# Antibody Fv design against a DUF2249 domain-containing protein

The target is a DUF2249 domain-containing protein from Oxalobacteraceae.

Target sequence: MRTSTPADDPLQWPATLLDVGGLEAPEPMVRILEALDTLPERGSLRVLIDREPHPLYRVLERYEFRHRTCPTGDGRYELLIWQVPLSSAA

Starting Fv, with the heavy chain (HC) and light chain (LC) each numbered sequentially: VH: EVQLQQSGPELVKPGASVKMSCKASGYLFTQLRMHWVKQKPGQGLEWIGYIDPRKDTTKYNEKFKGKATLTSDKSSSTAYMELSSLASEDSAVYYCARLRLSGALDYWGQGTLVTVSA VL: NIMMTQSPSSLAVSAGEKVTMSCKSSQSLYDAGEKINYLAWYQQKPGQSPKLLIYWASYRDSGVPDRFTGSGSGTDFTLTISSVQAEDLAVYYCHQSLSPHTFGGGTKLEIK

Folding the sequences together gives this model.
Amino acid sequence: MRTSTPADDPLQWPATLLDVGGLEAPEPMVRILEALDTLPERGSLRVLIDREPHPLYRVLERYEFRHRTCPTGDGRYELLIWQVPLSSAA
Amino acid sequence: EVQLQQSGPELVKPGASVKMSCKASGYLFTQLRMHWVKQKPGQGLEWIGYIDPRKDTTKYNEKFKGKATLTSDKSSSTAYMELSSLASEDSAVYYCARLRLSGALDYWGQGTLVTVSA
Amino acid sequence: NIMMTQSPSSLAVSAGEKVTMSCKSSQSLYDAGEKINYLAWYQQKPGQSPKLLIYWASYRDSGVPDRFTGSGSGTDFTLTISSVQAEDLAVYYCHQSLSPHTFGGGTKLEIK
């Protein structure tokens, strides 16, 4: 169930899970960008990845995506990606 | 299914201007940049520029600065290109094509034929 | 601008033959940090819009037959069709998306 306040919190948006662990460069980036090409408005992408993907962050910024990267505690990373919705611009 | 539907052919006189449209459907219009490409009859592809509909920013091939003007309308998911001061060398098919984040033009419109005739 | 030069400008082969065509850029298209070449190949059949075949030099777009292979890196790129089919009659264009965007002049493939 959606309300006006939680509707603009990316942590509450539906997330598609993508596991790119075990893949060699540039395959994780290929998979991430393909998933982002079809990301719905107020949707997010949750990525499991072996290394922090620093080259990806430049692409994300260019296209106004935002991200949150957290280590998972087992030497991997969890990356949440979303795009700022136009209707919430103030 | 992604579609880019372009406006119909134009027959115009030298010195006139023309504005053509490219209506996008099947994806979030503001997510990806829209590119425009020229193809003269029997010739190759020439990049004109793009518009970023999220930011309303543009980038042009230097050859087309002052010739082409790119705009968009978010509410109708439509990109526009206006060509000014038309001359015979502007007779061509003009395509819109969207750019995936990977840097490839994955969907193309059907093209708008512009014919400049005295 | 990065100049893109394709060769040959045209060729004709029999169905089933292997075809190789070249695309050369005036500057490297390789990004060592991402390990990506910003090079794509398009097919344009007579009377049709261009269709994406290959992106990042070697990645086939969805639905593209595996007889189409892109290879190369840096400034030298190749599109190979391992066993040409009648429906491969087209002009083939390379395209760089590194800065800002340019196309090669095209290679016209005819089938005997």

All structures are models, and every statement about binding comes from a computed assessment of the interface, not from an experiment.

## The heavy-chain loops and their target contacts

HC L28T leaves the modelled interface about as good as before. The CDR-H1 leucine rests against target E41, whereas threonine only grazes target L39, P40 and E41. HC R54 also switches its salt bridge from target E64 to E41. The leucine's contact appears dispensable, but with nothing gained, the starting sequence remains the working design.

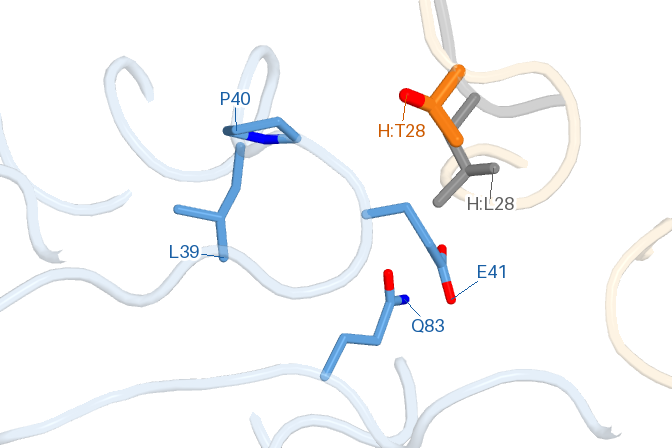
HC L28T near target L39, P40, E41 and Q83, with the old side chain in gray, the new one in orange and target residues in blue. These views use one predicted model apiece and draw its polar contacts as dashes; the discussion ignores those that don't recur across predictions.

HC K55E lowers predicted affinity. The CDR-H2 lysine lies against target E64, and a glutamate here would put two negative charges side by side. Repulsion is a plausible cause, although the mutant has no reliable pose to confirm it.

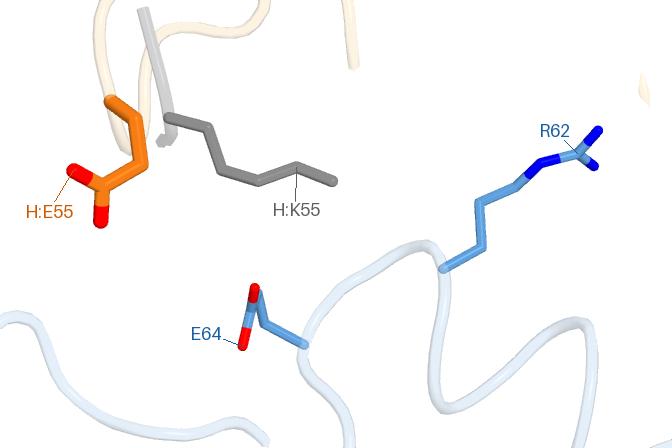
HC K55E with target R62 and E64.

With HC L101V, the modelled interface deteriorates sharply. This CDR-H3 leucine sits among target L33, L36, Y63 and F65, while its backbone hydrogen-bonds to target D37. The mutant cannot be docked with confidence. Valine is shorter and branches next to the backbone, so it probably fits this hydrophobic pocket poorly.

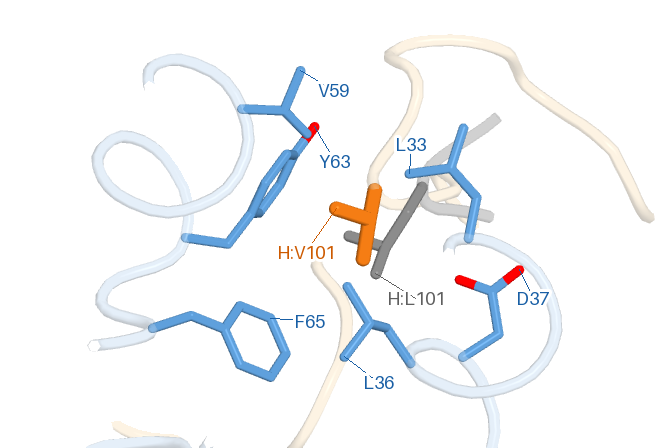
HC L101V with target L33, L36, D37, V59, Y63 and F65.

HC R54L + HC S102P is strongly disfavored by the calculation. In CDR-H2, HC R54 forms a salt bridge with target E64, hydrogen-bonds to target Q83 and the V84 backbone, and lies against target L86. Leucine can supply none of those polar bonds. HC S102 only brushes target L33, but proline could constrain CDR-H3. No dependable pose emerges, and the two effects cannot be separated.

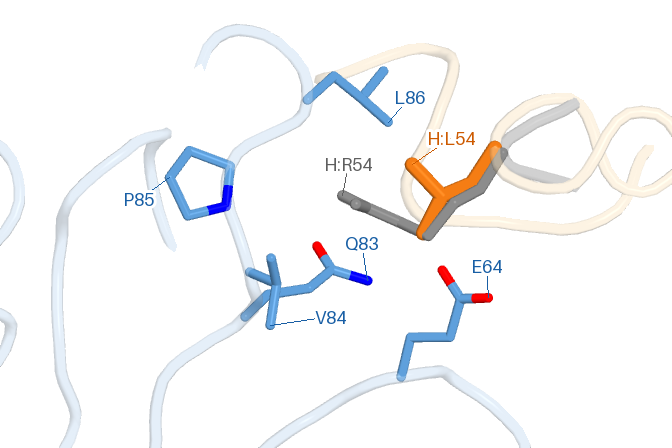
HC R54L, with the mutant laid onto the earlier design's pose, beside target E64, Q83, V84, P85 and L86.

HC R54S + LC D31G also underperforms by a wide margin in silico. Serine lacks the reach and charge of HC R54, and glycine removes the CDR-L1 carboxylate that pairs with target R58. The mutant thus gives up two salt-bridging side chains and has no well-defined pose. Either loss, or both, could be responsible.

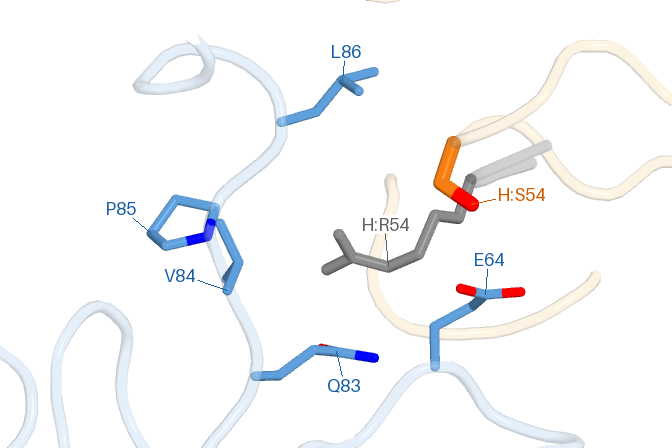
HC R54S with target E64, Q83, V84, P85 and L86.

## CDR-H3 and CDR-H1 near target D37 and Y63

HC L99M markedly improves the modelled interface. Both leucine and methionine make only marginal contact with target Y63, while nearby HC L101 gains packing against target D37 and loses it against L33. These small shifts do not explain so large a gain, though the flexible methionine may let CDR-H3 settle more favorably. This mutant becomes the working design.

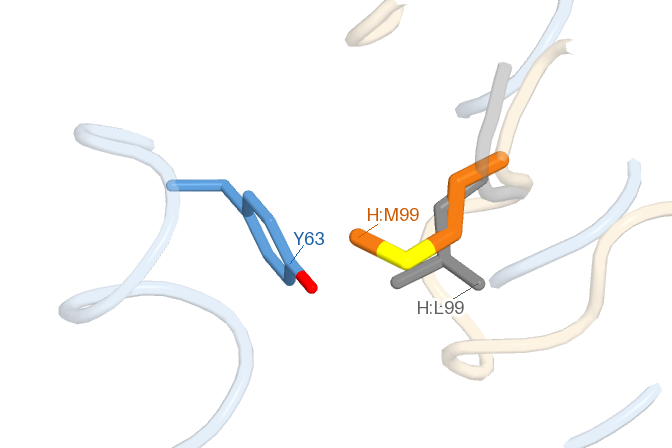
HC L99M beside target Y63.

For HC L32N, predicted affinity is much lower. Old and new side chains alike only skim target D37, and the one contact lost is distant, between LC E34 and target V59. The contacts offer little explanation. The leucine may instead support the shape of CDR-H1 in a way that a polar residue cannot.

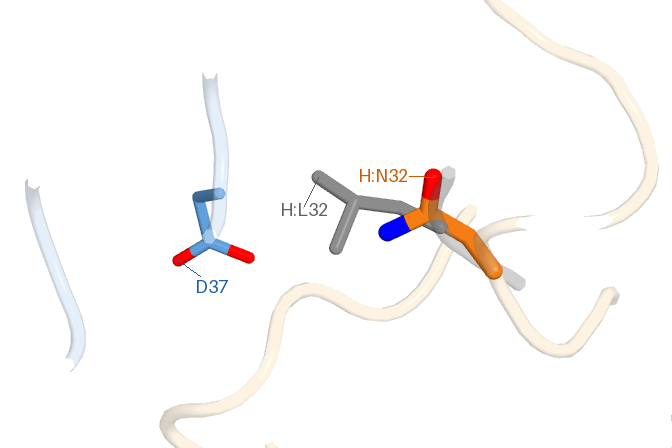
HC L32N beside target D37.

The calculation heavily disfavors HC R100Y + LC Y38W. HC R100 lies against target D37, and tyrosine removes a positive charge from beside that acid. LC Y38, in CDR-L1, is at the edge of contact with target V59 and R62, where tryptophan adds bulk. The mutant's placement is uncertain, and neither mutation can be singled out.

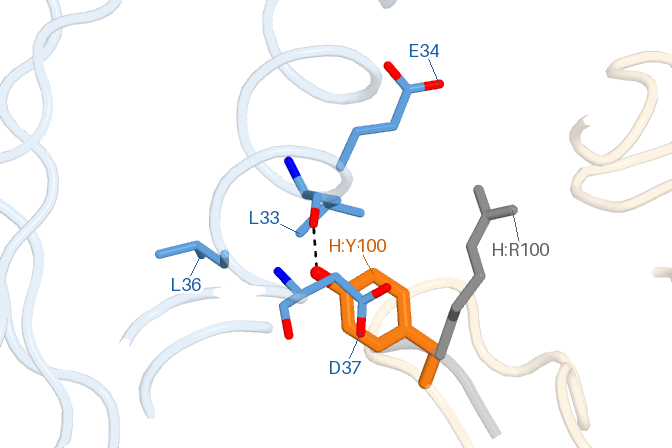
HC R100Y with target L33, E34, L36 and D37.

HC L32Y causes a large deterioration of the modelled interface. The leucine has little direct contact to lose, only a slight touch on target D37, yet the mutant yields no trustworthy pose. Together with the asparagine result, this suggests that the position depends on leucine's size and aliphatic character for the loop's own packing.

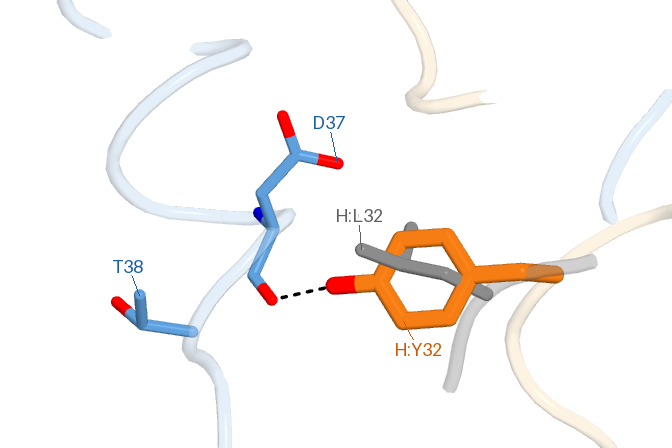
HC L32Y with target D37 and T38.

## CDR-L1 and the basic patch

LC E34K underperforms in silico. In the working design, this glutamate lies against target R58 and V59 and forms a salt bridge with target R62. Lysine instead contacts target M29, P55 and V59. New packing appears elsewhere, from LC K35 and LC I36 to target P26 and from HC L101 to target L33. It apparently does not make up for losing an acid beside two target arginines.

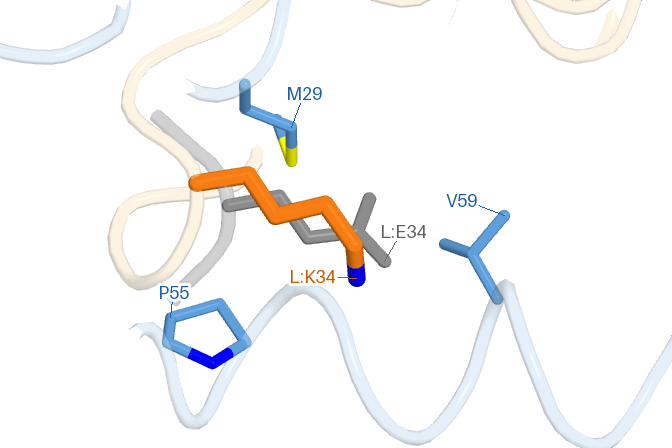
LC E34K, with the old binder laid onto the new pose, beside target M29, P55 and V59.

## The hydrophobic pocket and its polar rim

HC L32Y + HC L101W gives far lower predicted affinity. HC L101 normally contacts target L36, D37, Y63 and F65, and tryptophan may be too large for that space. However, the pose is unresolved and HC L32Y is already strongly disfavored alone, so this mutant says little about the tryptophan itself.

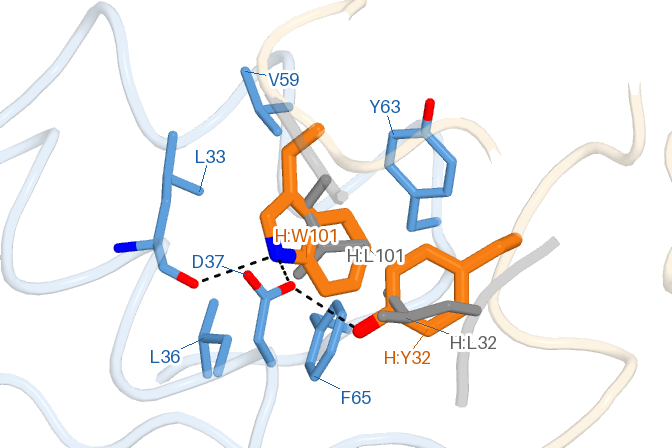
HC L101W + HC L32Y with target L33, L36, D37, V59, Y63 and F65.

With HC L101I, the modelled interface deteriorates. Isoleucine keeps all of the leucine's contacts, including the backbone hydrogen bond to target D37, and adds target L33. HC S102 also gains packing on target L33 and hydrogen bonds to D37. More contacts therefore do not guarantee a better result. As with valine, branching next to the backbone may suit the pocket or the loop less well.

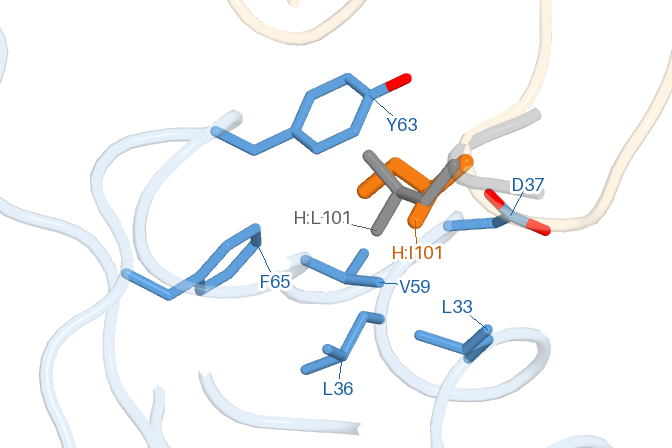
HC L101I with target L33, L36, D37, V59, Y63 and F65.

HC R54K is strongly disfavored by the calculation. Lysine preserves the positive charge, but the model finds no convincing pose. Arginine's longer side chain and broad guanidinium group engage target E64, Q83 and the V84 backbone together, which a single amino group probably cannot do. This mutant isolates the position and indicates that charge alone is insufficient.

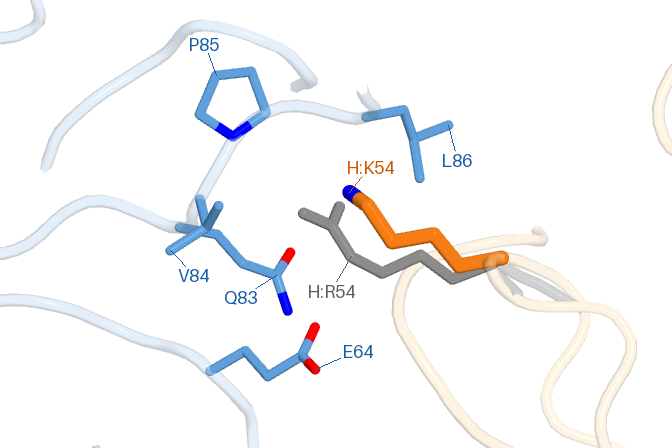
HC R54K, with the mutant laid onto the earlier design's pose, beside target E64, Q83, V84, P85 and L86.

HC R33W + HC G103R outperforms the working design by a wide margin in silico. In CDR-H1, tryptophan retains the arginine's packing against target Y63 and offers it a broad aromatic surface. In CDR-H3, a glycine with no consistent contact becomes an arginine close to target R62, a pairing of like charges that would ordinarily be unfavorable. The HC L101 backbone also gains a hydrogen bond to target Y63. Neither mutation can be credited alone, and both enter the working design.

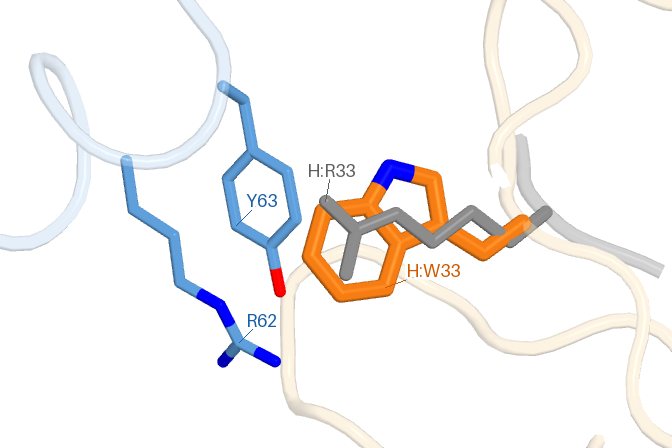
HC R33W with target R62 and Y63.

Predicted affinity falls steeply with HC L32F + HC L101N. Phenylalanine packs against target D37, but asparagine keeps only the Y63 contact, giving up target L36, D37 and F65 and both backbone hydrogen bonds. The loop's contacts rearrange: the HC S102 backbone bonds to target Y63, and HC R103 leaves target R62 for L33 and a salt bridge with D37. Loss of hydrophobic packing is a likely contributor, although other replacements of HC L32 are costly on their own.

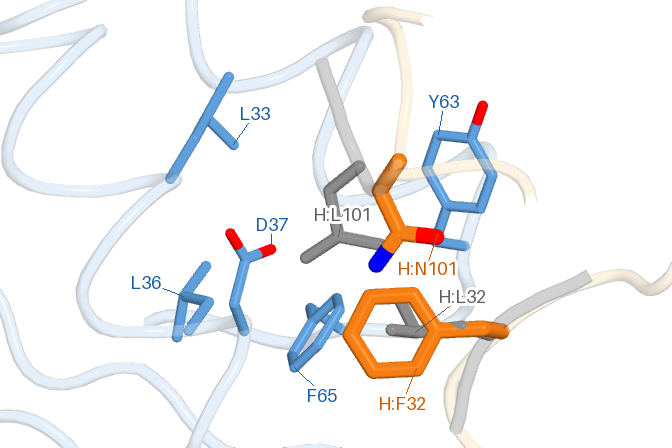
HC L101N + HC L32F with target L33, L36, D37, Y63 and F65.

## The surface from target L36 to Q83

HC R103D makes the modelled interface much worse. Aspartate turns the like-charge pairing with target R62 into a salt bridge, which looks attractive in isolation. Yet HC L101 loses its backbone hydrogen bond to target Y63, and LC E34 and LC K35 lose their packing on target V59 and P55, respectively. These losses may outweigh both the bridge and the new contacts from HC Q31 to the target L39 backbone and from HC L101 to target L33.

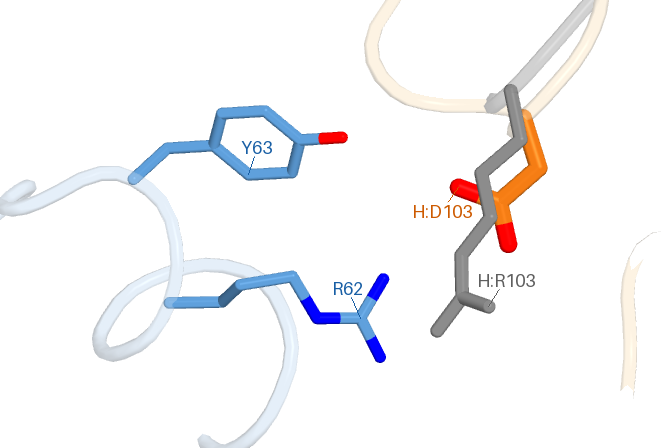
HC R103D with target R62 and Y63.

HC Q31R raises predicted affinity. The CDR-H1 glutamine hydrogen-bonds to the backbone of target L36. Arginine keeps that bond, adds others to the target L39 backbone and to Q83, and lies against target D37, L39, F65 and Q83. Its length and multiple donors seem well matched to this site, even though HC K55 loses a salt bridge with target E64. The mutation is kept in the working design.

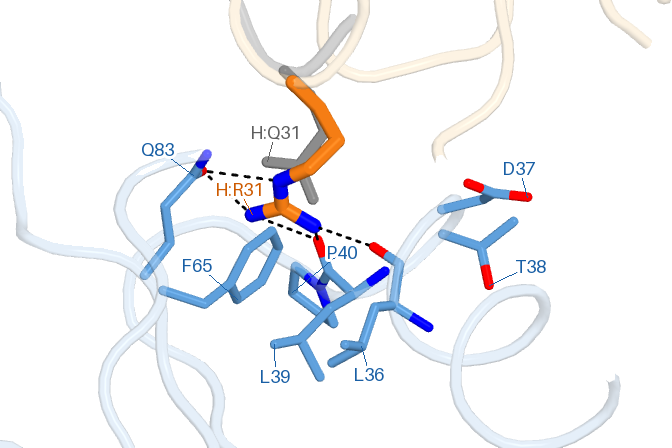
HC Q31R with target L36, D37, T38, L39, P40, F65 and Q83.

HC R103Y is disfavored by the calculation. Tyrosine removes the like-charge pairing and both packs against and hydrogen-bonds to target R62. However, LC Y59 loses its packing on target E27, and the HC L101 backbone bond to target Y63 disappears, as it does with aspartate. Arginine may help maintain a loop geometry that matters more than a direct bond to target R62.

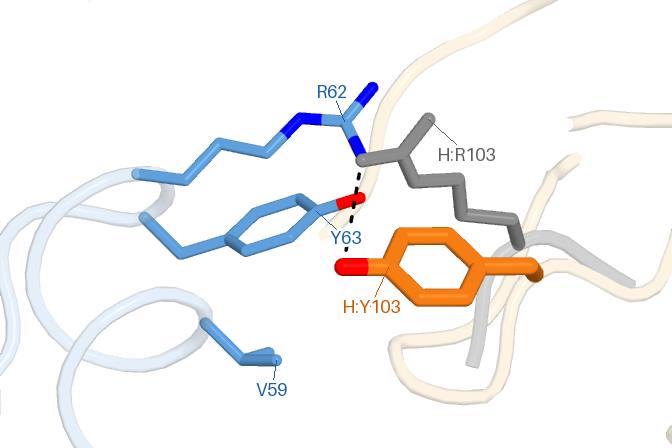
HC R103Y with target V59, R62 and Y63.

## The interface as a whole

The best design overall carries HC Q31R + HC R33W + HC L99M + HC G103R, with the light chain unchanged. It has a confidently modelled pose and far higher predicted affinity than the starting Fv.

Its sequence: VH: EVQLQQSGPELVKPGASVKMSCKASGYLFTRLWMHWVKQKPGQGLEWIGYIDPRKDTTKYNEKFKGKATLTSDKSSSTAYMELSSLASEDSAVYYCARMRLSRALDYWGQGTLVTVSA VL: NIMMTQSPSSLAVSAGEKVTMSCKSSQSLYDAGEKINYLAWYQQKPGQSPKLLIYWASYRDSGVPDRFTGSGSGTDFTLTISSVQAEDLAVYYCHQSLSPHTFGGGTKLEIK

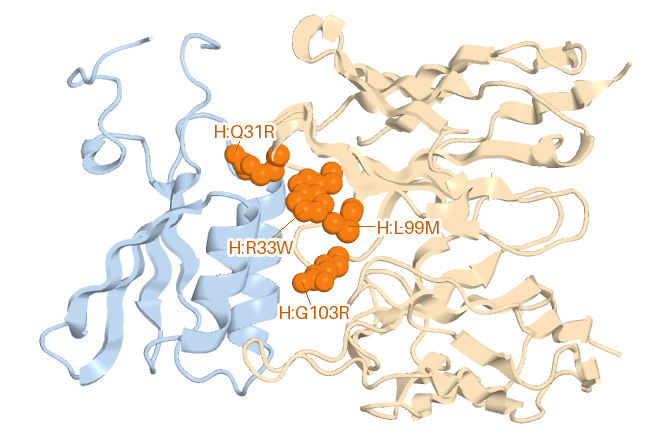
The whole final complex, with the target in pale blue, the binder in pale orange and side chains that differ from the start as orange spheres.

The predictions favor HC L101 in the hydrophobic pocket of target L36, Y63 and F65, with its backbone bonded to target D37 and Y63. Around the pocket, they favor long hydrogen-bond donors: HC R31 for the target L36 and L39 backbone and Q83, and HC R54 for target E64 and the V84 backbone. HC M99 is preferred to leucine despite little direct contact. HC W33, against target Y63, and HC R103 are favored as a pair, and arginine outperforms both alternatives tried at HC 103.

On the light chain, the models place acids, LC D31 and LC E34, against target R58 and R62. LC I36, LC W56 and LC Y59 together cover target M29, V30 and L33, although these three binder positions are untested.

The calculations argue against valine or isoleucine at HC 101, even a conservative lysine at HC 54, charge reversal at HC 55 or LC 34, and asparagine or tyrosine at HC 32. They also caution against adding a bond to target R62 from HC 103 at the expense of the backbone bond between HC L101 and target Y63.